Antibody Fv variants against a Prevotellaceae PIN family toxin

A glutamate on a helix, set between a phenylalanine and two consecutive lysines, marked the site examined on the PIN family toxin component of a Prevotellaceae toxin-antitoxin system. All structures and binding outcomes described here were computed by a prediction model, not measured.

Target sequence: MKLFLDTNVLIDFILERPQFYNAAAMIVSYAFEKKVSICVSSLSLVTANFICIERCSMPIDVFRRKIDFLRNFMEVCSVDSSDIYHSYDLEWKDFEDGVQYYSAIRSGADYLVTRNAKDFEKSDIEVVSTDEACALL

Starting Fv: VH: QVQLVQSGAEVKKPGSSVKVSCKASGYTFTDYKISWVRQAPGQGLEWIGGIIPELDIPNYNAKFQGRVTITVDKSTTTAYMELSSLRSEDTAVYFCARKLYKKNKRGLDVWGQGTTVTVSS VL: DIQMTQSPSSLSASVGDRVTITCKASQSIDNDLAWYQQKPGKAPKFLIYAAGSRGSGVPDRFSGSGSGTDFTLTISSLQPEDFATYFCQQSLYDPWTFGQGTKLEIK

Binder residues are labelled HC (heavy chain) or LC (light chain) and numbered sequentially along each chain; unlabelled residues belong to the target. In the starting model, HC K33 formed a salt bridge with that glutamate, E33, and LC D94 paired with K35. HC L55 in CDR-H2 rested on a largely hydrophobic patch formed by F13, V28, S29 and F69, while HC Y101 in CDR-H3 lay against F32 and E33. Each candidate was made from, and compared with, the incumbent, the best design at the time.

Following HC E54->I and HC K103->H, the complex was predicted to be less stable. HC E54 had rested against F69, whereas HC K103 had only grazed K34. The candidate gave no reliable pose, so its contacts could not explain the decline.

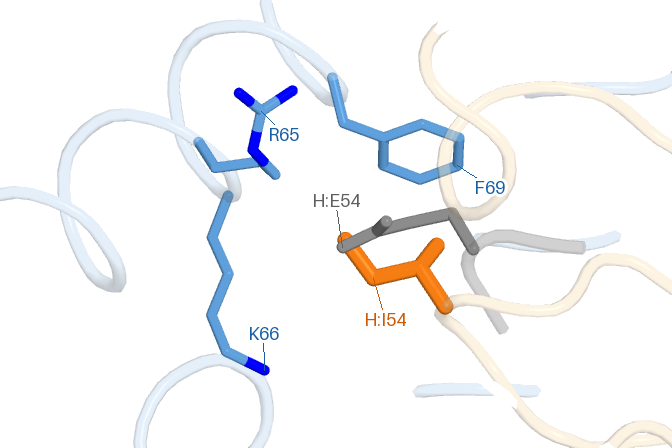
HC E54->I near target R65, K66 and F69, with the old side chain in gray, the new one in orange and target residues in blue. These views use one predicted model apiece and draw its polar contacts as dashes; the text follows the consensus of the predictions, so the two can differ.

With HC D31->E and LC D94->L, the Fv was predicted to bind far less readily. HC D31 had hydrogen-bonded to N72, and LC D94 had paired with K35 while lying near the like-charged E33. Glutamate lengthens the first side chain and leucine cannot form the salt bridge, but without a dependable model neither edit could be singled out.

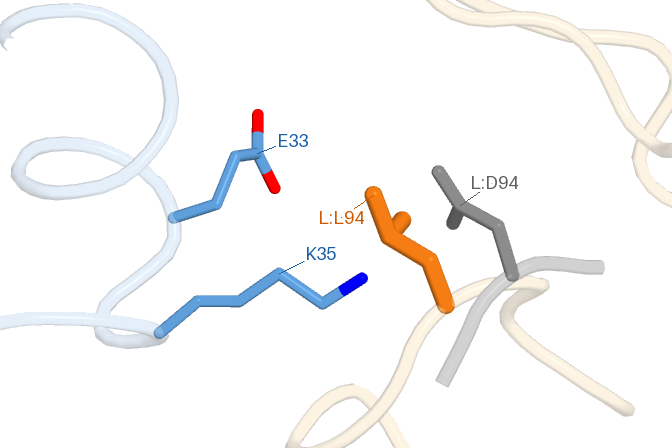
LC D94->L with target E33 and K35.

Against the incumbent, HC K33->H with HC K103->H gave far weaker predicted binding. Histidine is shorter than lysine and mostly neutral, so it would probably not sustain the salt bridge from HC K33 to E33. The pose was uncertain, and the second edit may also have contributed.

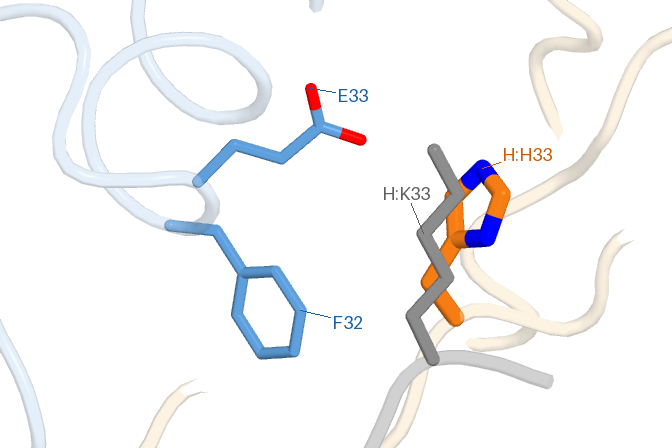
HC K33->H with target F32 and E33.

The candidate carrying HC E54->I alone roughly matched the incumbent in predicted binding and was not retained. The isoleucine lay against K66 as well as F69. HC I52 reached F69, and Y21 gained contact with HC I57 and a hydrogen bond to the HC L55 backbone, but HC D31 lost its bond to N72. These changes apparently cancelled, suggesting that the first candidate had suffered from HC K103->H, alone or in combination.

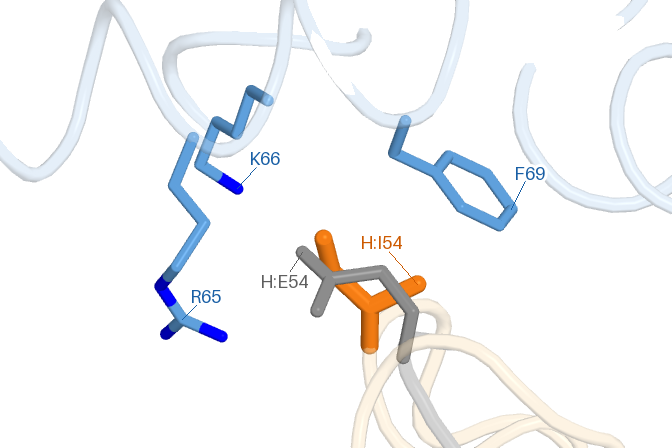
HC E54->I with target R65, K66 and F69.

For HC D31->L with HC E54->L, the prediction was greatly weakened binding. Both acids, one bonded to N72 and the other touching F69, became hydrophobic, and no trustworthy pose emerged. Since isoleucine had been tolerated at HC 54, the loss of a polar group at HC 31 was a plausible but unproven cause.

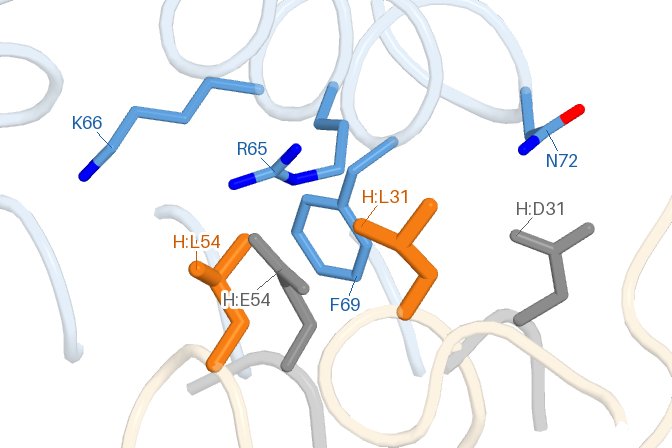
HC E54->L and HC D31->L with target R65, K66, F69 and N72.

Following HC D31->L and HC E54->T, the modelled complex was far less stable. Placing a small polar residue near F69 did not rescue the leucine at HC 31, whose side chain cannot hydrogen-bond to N72. This again cast suspicion on the shared edit, although the new contacts could not be established.

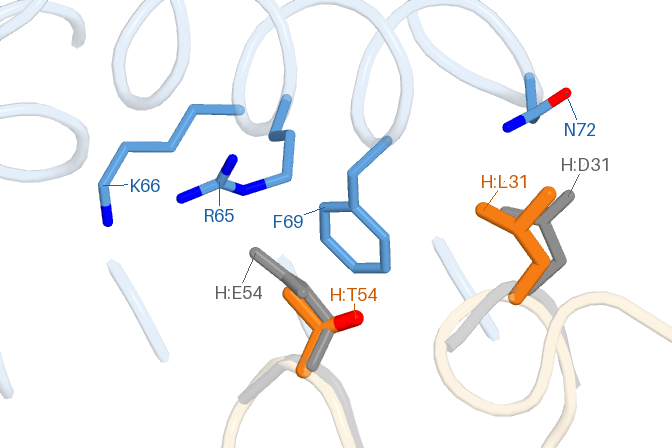
HC D31->L and HC E54->T with target R65, K66, F69 and N72.

With HC I52->V, the Fv was expected to bind less readily. The CDR-H2 isoleucine had fitted against S29, F32 and E33 along a target helix. Valine keeps the branching but is one carbon smaller and may have left that space underfilled; the pose was too uncertain to confirm this.

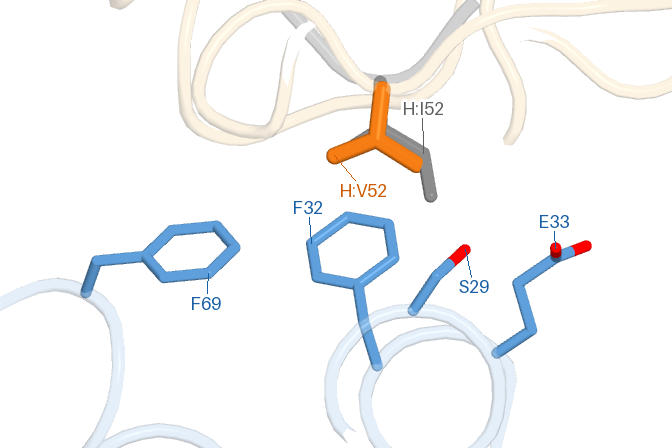
HC I52->V with target S29, F32, E33 and F69.

Relative to the incumbent, HC L55->Y with HC I57->V was computed to bind far more weakly. HC L55 had occupied the hydrophobic patch, and HC I57 had touched A25. No reliable placement was obtained, but tyrosine may have crowded the patch while valine fell short of A25.

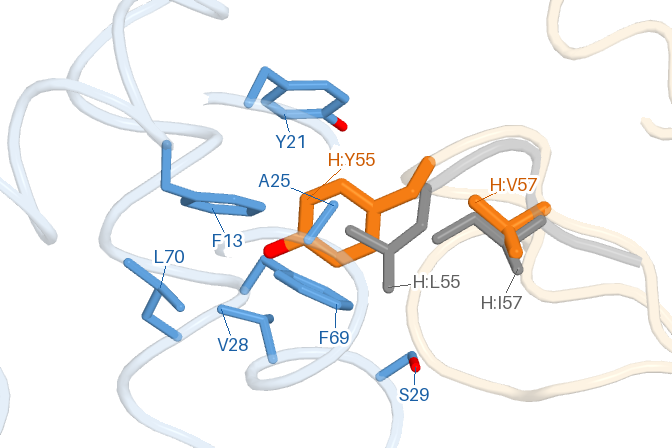
HC L55->Y and HC I57->V, laid onto the earlier design's pose, with target F13, Y21, A25, V28, S29, F69 and L70.

The candidate carrying HC D31->N far outperformed the starting design in predicted binding and became the incumbent. This CDR-H1 position exchanged its hydrogen bond to N72 for one to D68. HC I52 also gained contact with F69, and HC E54 formed a salt bridge with K66. Asparagine preserves the size and polarity of aspartate without its charge, which probably eased the approach to the acidic D68.

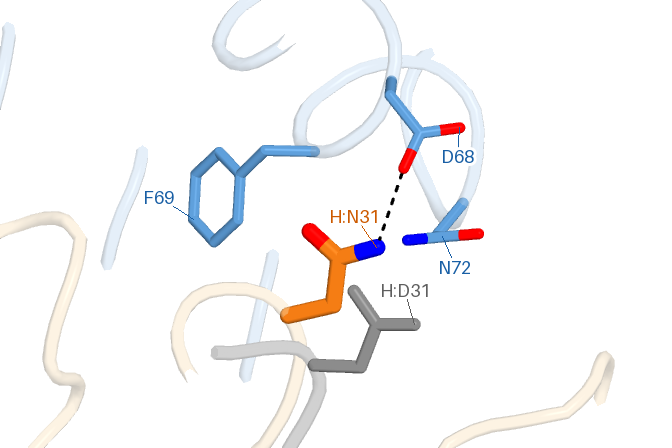
HC D31->N with target D68, F69 and N72.

For HC K33->D, predicted binding was greatly weakened. The lysine had lain against F32 and E33 and formed a salt bridge with the latter. Although the candidate could not be placed reliably, a short acid here would be expected to lose that packing and repel E33.

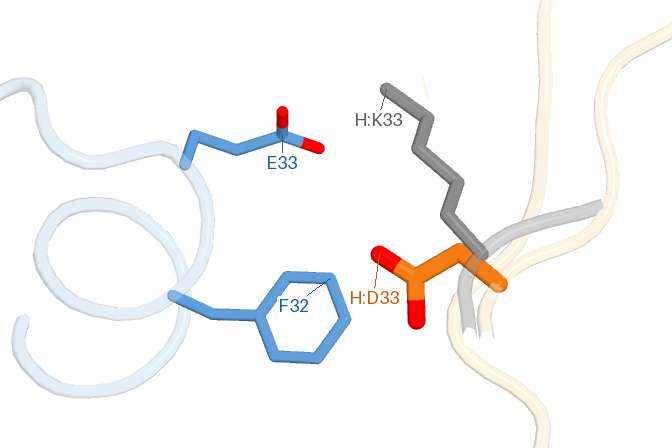
HC K33->D, laid onto the earlier design's pose, with target F32 and E33.

Following HC T30->I and HC L55->I, the complex was predicted to be more stable, and both edits were carried forward. HC T30 had only brushed R65 and F69, whereas the larger, nonpolar isoleucine packed against both. HC I55 stayed on the hydrophobic patch and added a backbone hydrogen bond to Y21. Elsewhere, HC N31 switched from D68 to N72, HC I57 moved from A25 to Y21, HC E54 settled against R65, and HC K99 lost a salt bridge with E33. Fuller packing may explain the gain, but neither edit was tested alone.

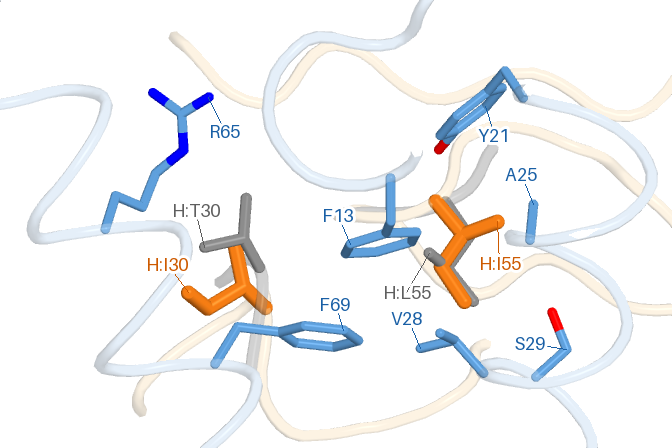
HC L55->I and HC T30->I with target F13, Y21, A25, V28, S29, R65 and F69.

With HC E54->M, the Fv was predicted to bind less readily. Methionine touched R65, K66 and F69 but could not reproduce the glutamate's salt bridges to R65 and K66. The bond from HC N31 to N72 and the packing of HC R106 on K34 also disappeared. The starting design had lacked those salt bridges, which may be why it tolerated a hydrophobic residue here.

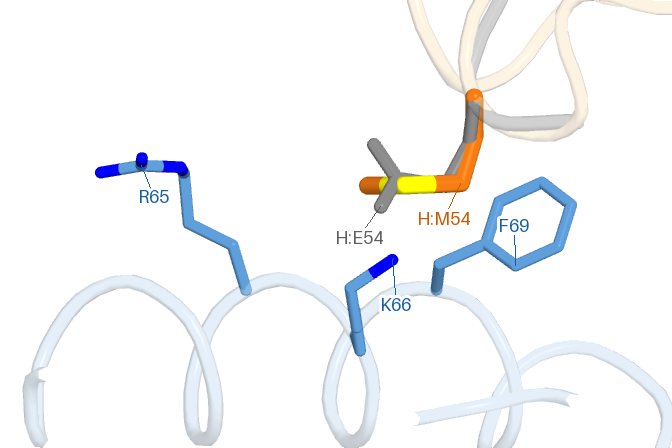
HC E54->M with target R65, K66 and F69.

Against the incumbent, HC K33->R with HC E54->D gave far weaker computed binding. Both edits preserved charge but altered the geometry of side chains that had paired with E33 and with R65 and K66, respectively. Reach and shape therefore seemed to matter at one or both positions, although no dependable pose showed how.

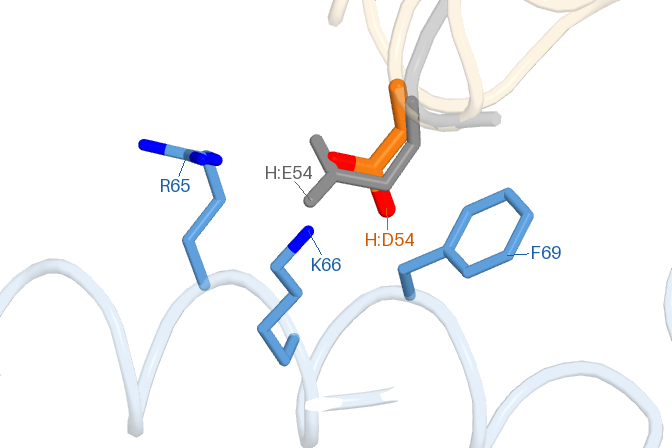
HC E54->D, laid onto the earlier design's pose, with target R65, K66 and F69.

The candidate carrying HC I55->L and HC K99->L outperformed the incumbent in predicted binding and replaced it. The restored HC L55 covered the same patch without the backbone bond to Y21. In CDR-H3, HC L99 packed against F32, where the lysine had made no consistent target contact. The pose shifted: HC T28 met R65, and HC N31 left N72 to bond with the side chain and backbone of R65. HC K33 lost its packing on E33, as did HC I52 on S29. A nonpolar neighbour plausibly suited F32, but the gain could be assigned only to the pair of edits.

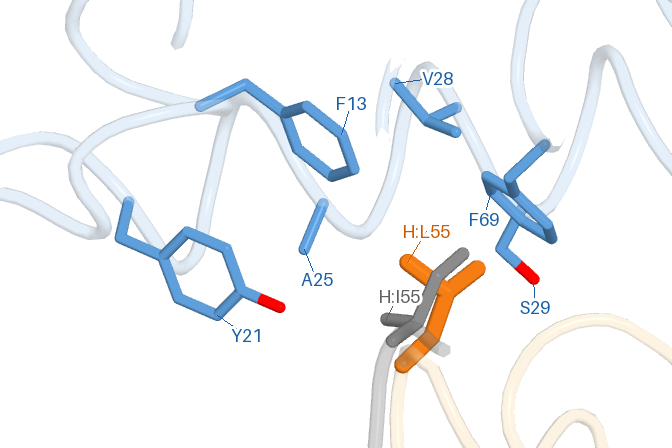
HC I55->L with target F13, Y21, A25, V28, S29 and F69.

For HC L55->Y with HC K103->S, the prediction was greatly weakened binding. Tyrosine touched the same residues as leucine, and HC 103 remained only marginally in contact with N72. However, HC N31 lost a hydrogen bond to R65, HC E54 no longer lay against F69, and LC D32 lost its packing on K34. The bulky ring may have disturbed the fit, consistent with the earlier tyrosine candidate, though neither candidate isolated it.

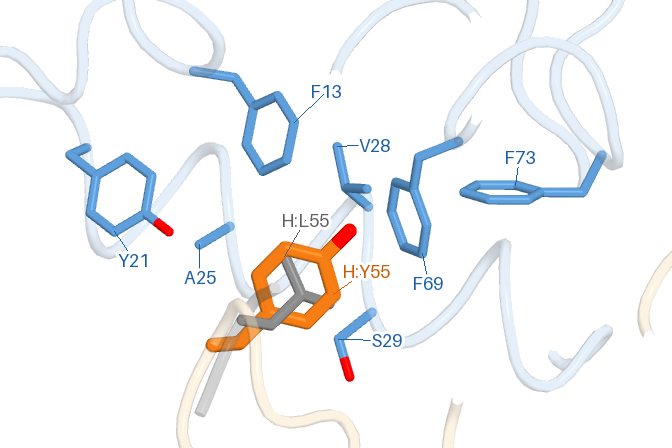
HC L55->Y with target F13, Y21, A25, V28, S29, F69 and F73.

Following HC T28->D and LC D94->Q, the modelled complex was less stable. HC D28 lost the threonine's contact with R65 and formed no salt bridge despite its complementary charge. LC Q94 exchanged the salt bridge with K35 for a hydrogen bond to E33. New contacts from HC N31 to R65 and from HC N59 to E33 apparently did not compensate.

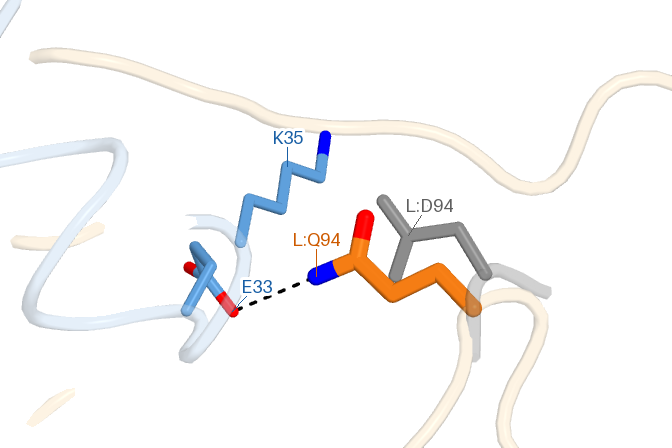
LC D94->Q with target E33 and K35.

With HC N31->R and LC L92->G, the Fv was predicted to bind far less readily. Arginine formed a salt bridge with D68 but gave up the asparagine's hydrogen bonds to R65 and its contact with F69. Glycine removed the leucine's packing against K34. HC T28 also left R65, while HC I57 regained A25. The losses at both sites probably outweighed the new ion pair.

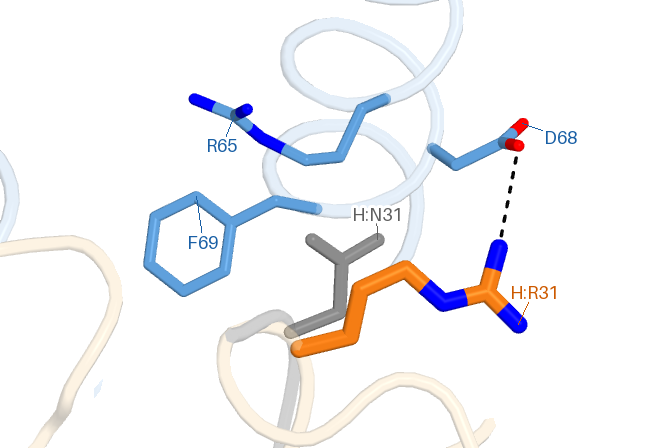
HC N31->R with target R65, D68 and F69.

The best design overall carried HC T30->I, HC D31->N and HC K99->L, with HC 55 back to leucine. Its predicted binding was far better than that of the start, and its interface was modelled with confidence.

Final Fv: VH: QVQLVQSGAEVKKPGSSVKVSCKASGYTFINYKISWVRQAPGQGLEWIGGIIPELDIPNYNAKFQGRVTITVDKSTTTAYMELSSLRSEDTAVYFCARLLYKKNKRGLDVWGQGTTVTVSS VL: DIQMTQSPSSLSASVGDRVTITCKASQSIDNDLAWYQQKPGKAPKFLIYAAGSRGSGVPDRFSGSGSGTDFTLTISSLQPEDFATYFCQQSLYDPWTFGQGTKLEIK

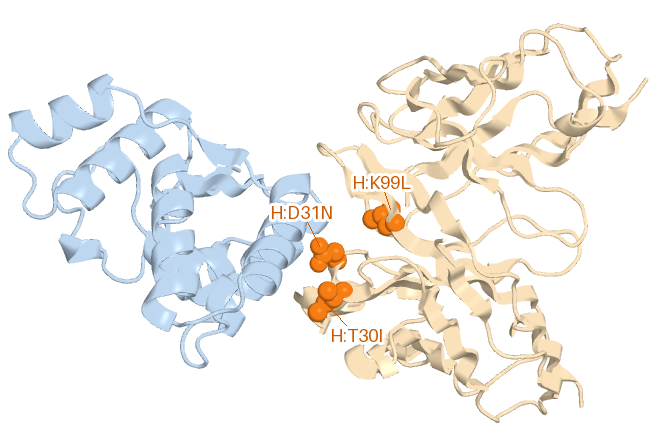
The whole final complex, with the target in pale blue, the binder in pale orange and side chains that differ from the start as orange spheres.

Overall, the predictions favored aliphatic side chains against the target's helices: leucine or isoleucine at HC 55 on F13, V28, S29 and F69, and isoleucine at HC 52 on F32 and F69. HC I30 against R65 and HC L99 against F32 were also favored, each as part of a paired edit. Around this core, the preferred residues were a small neutral amide at HC 31, lysine at HC 33 opposite E33, and glutamate at HC 54 opposite R65 and K66. LC D32 and LC L92 engaged K34, and LC D94 paired with K35. HC Y101, HC N104 and HC R106 completed the interface around F32, K34, N72 and F73 but were never varied.

The predictions argued against an acid at HC 31 or HC 33, valine at HC 52, and removing the charge at HC 54 once its salt bridges had formed. Less directly, paired edits counted against tyrosine at HC 55, leucine or arginine at HC 31, histidine at HC 103, resizing the charged residues at HC 33 and HC 54, and giving up the LC contacts with K34 and K35.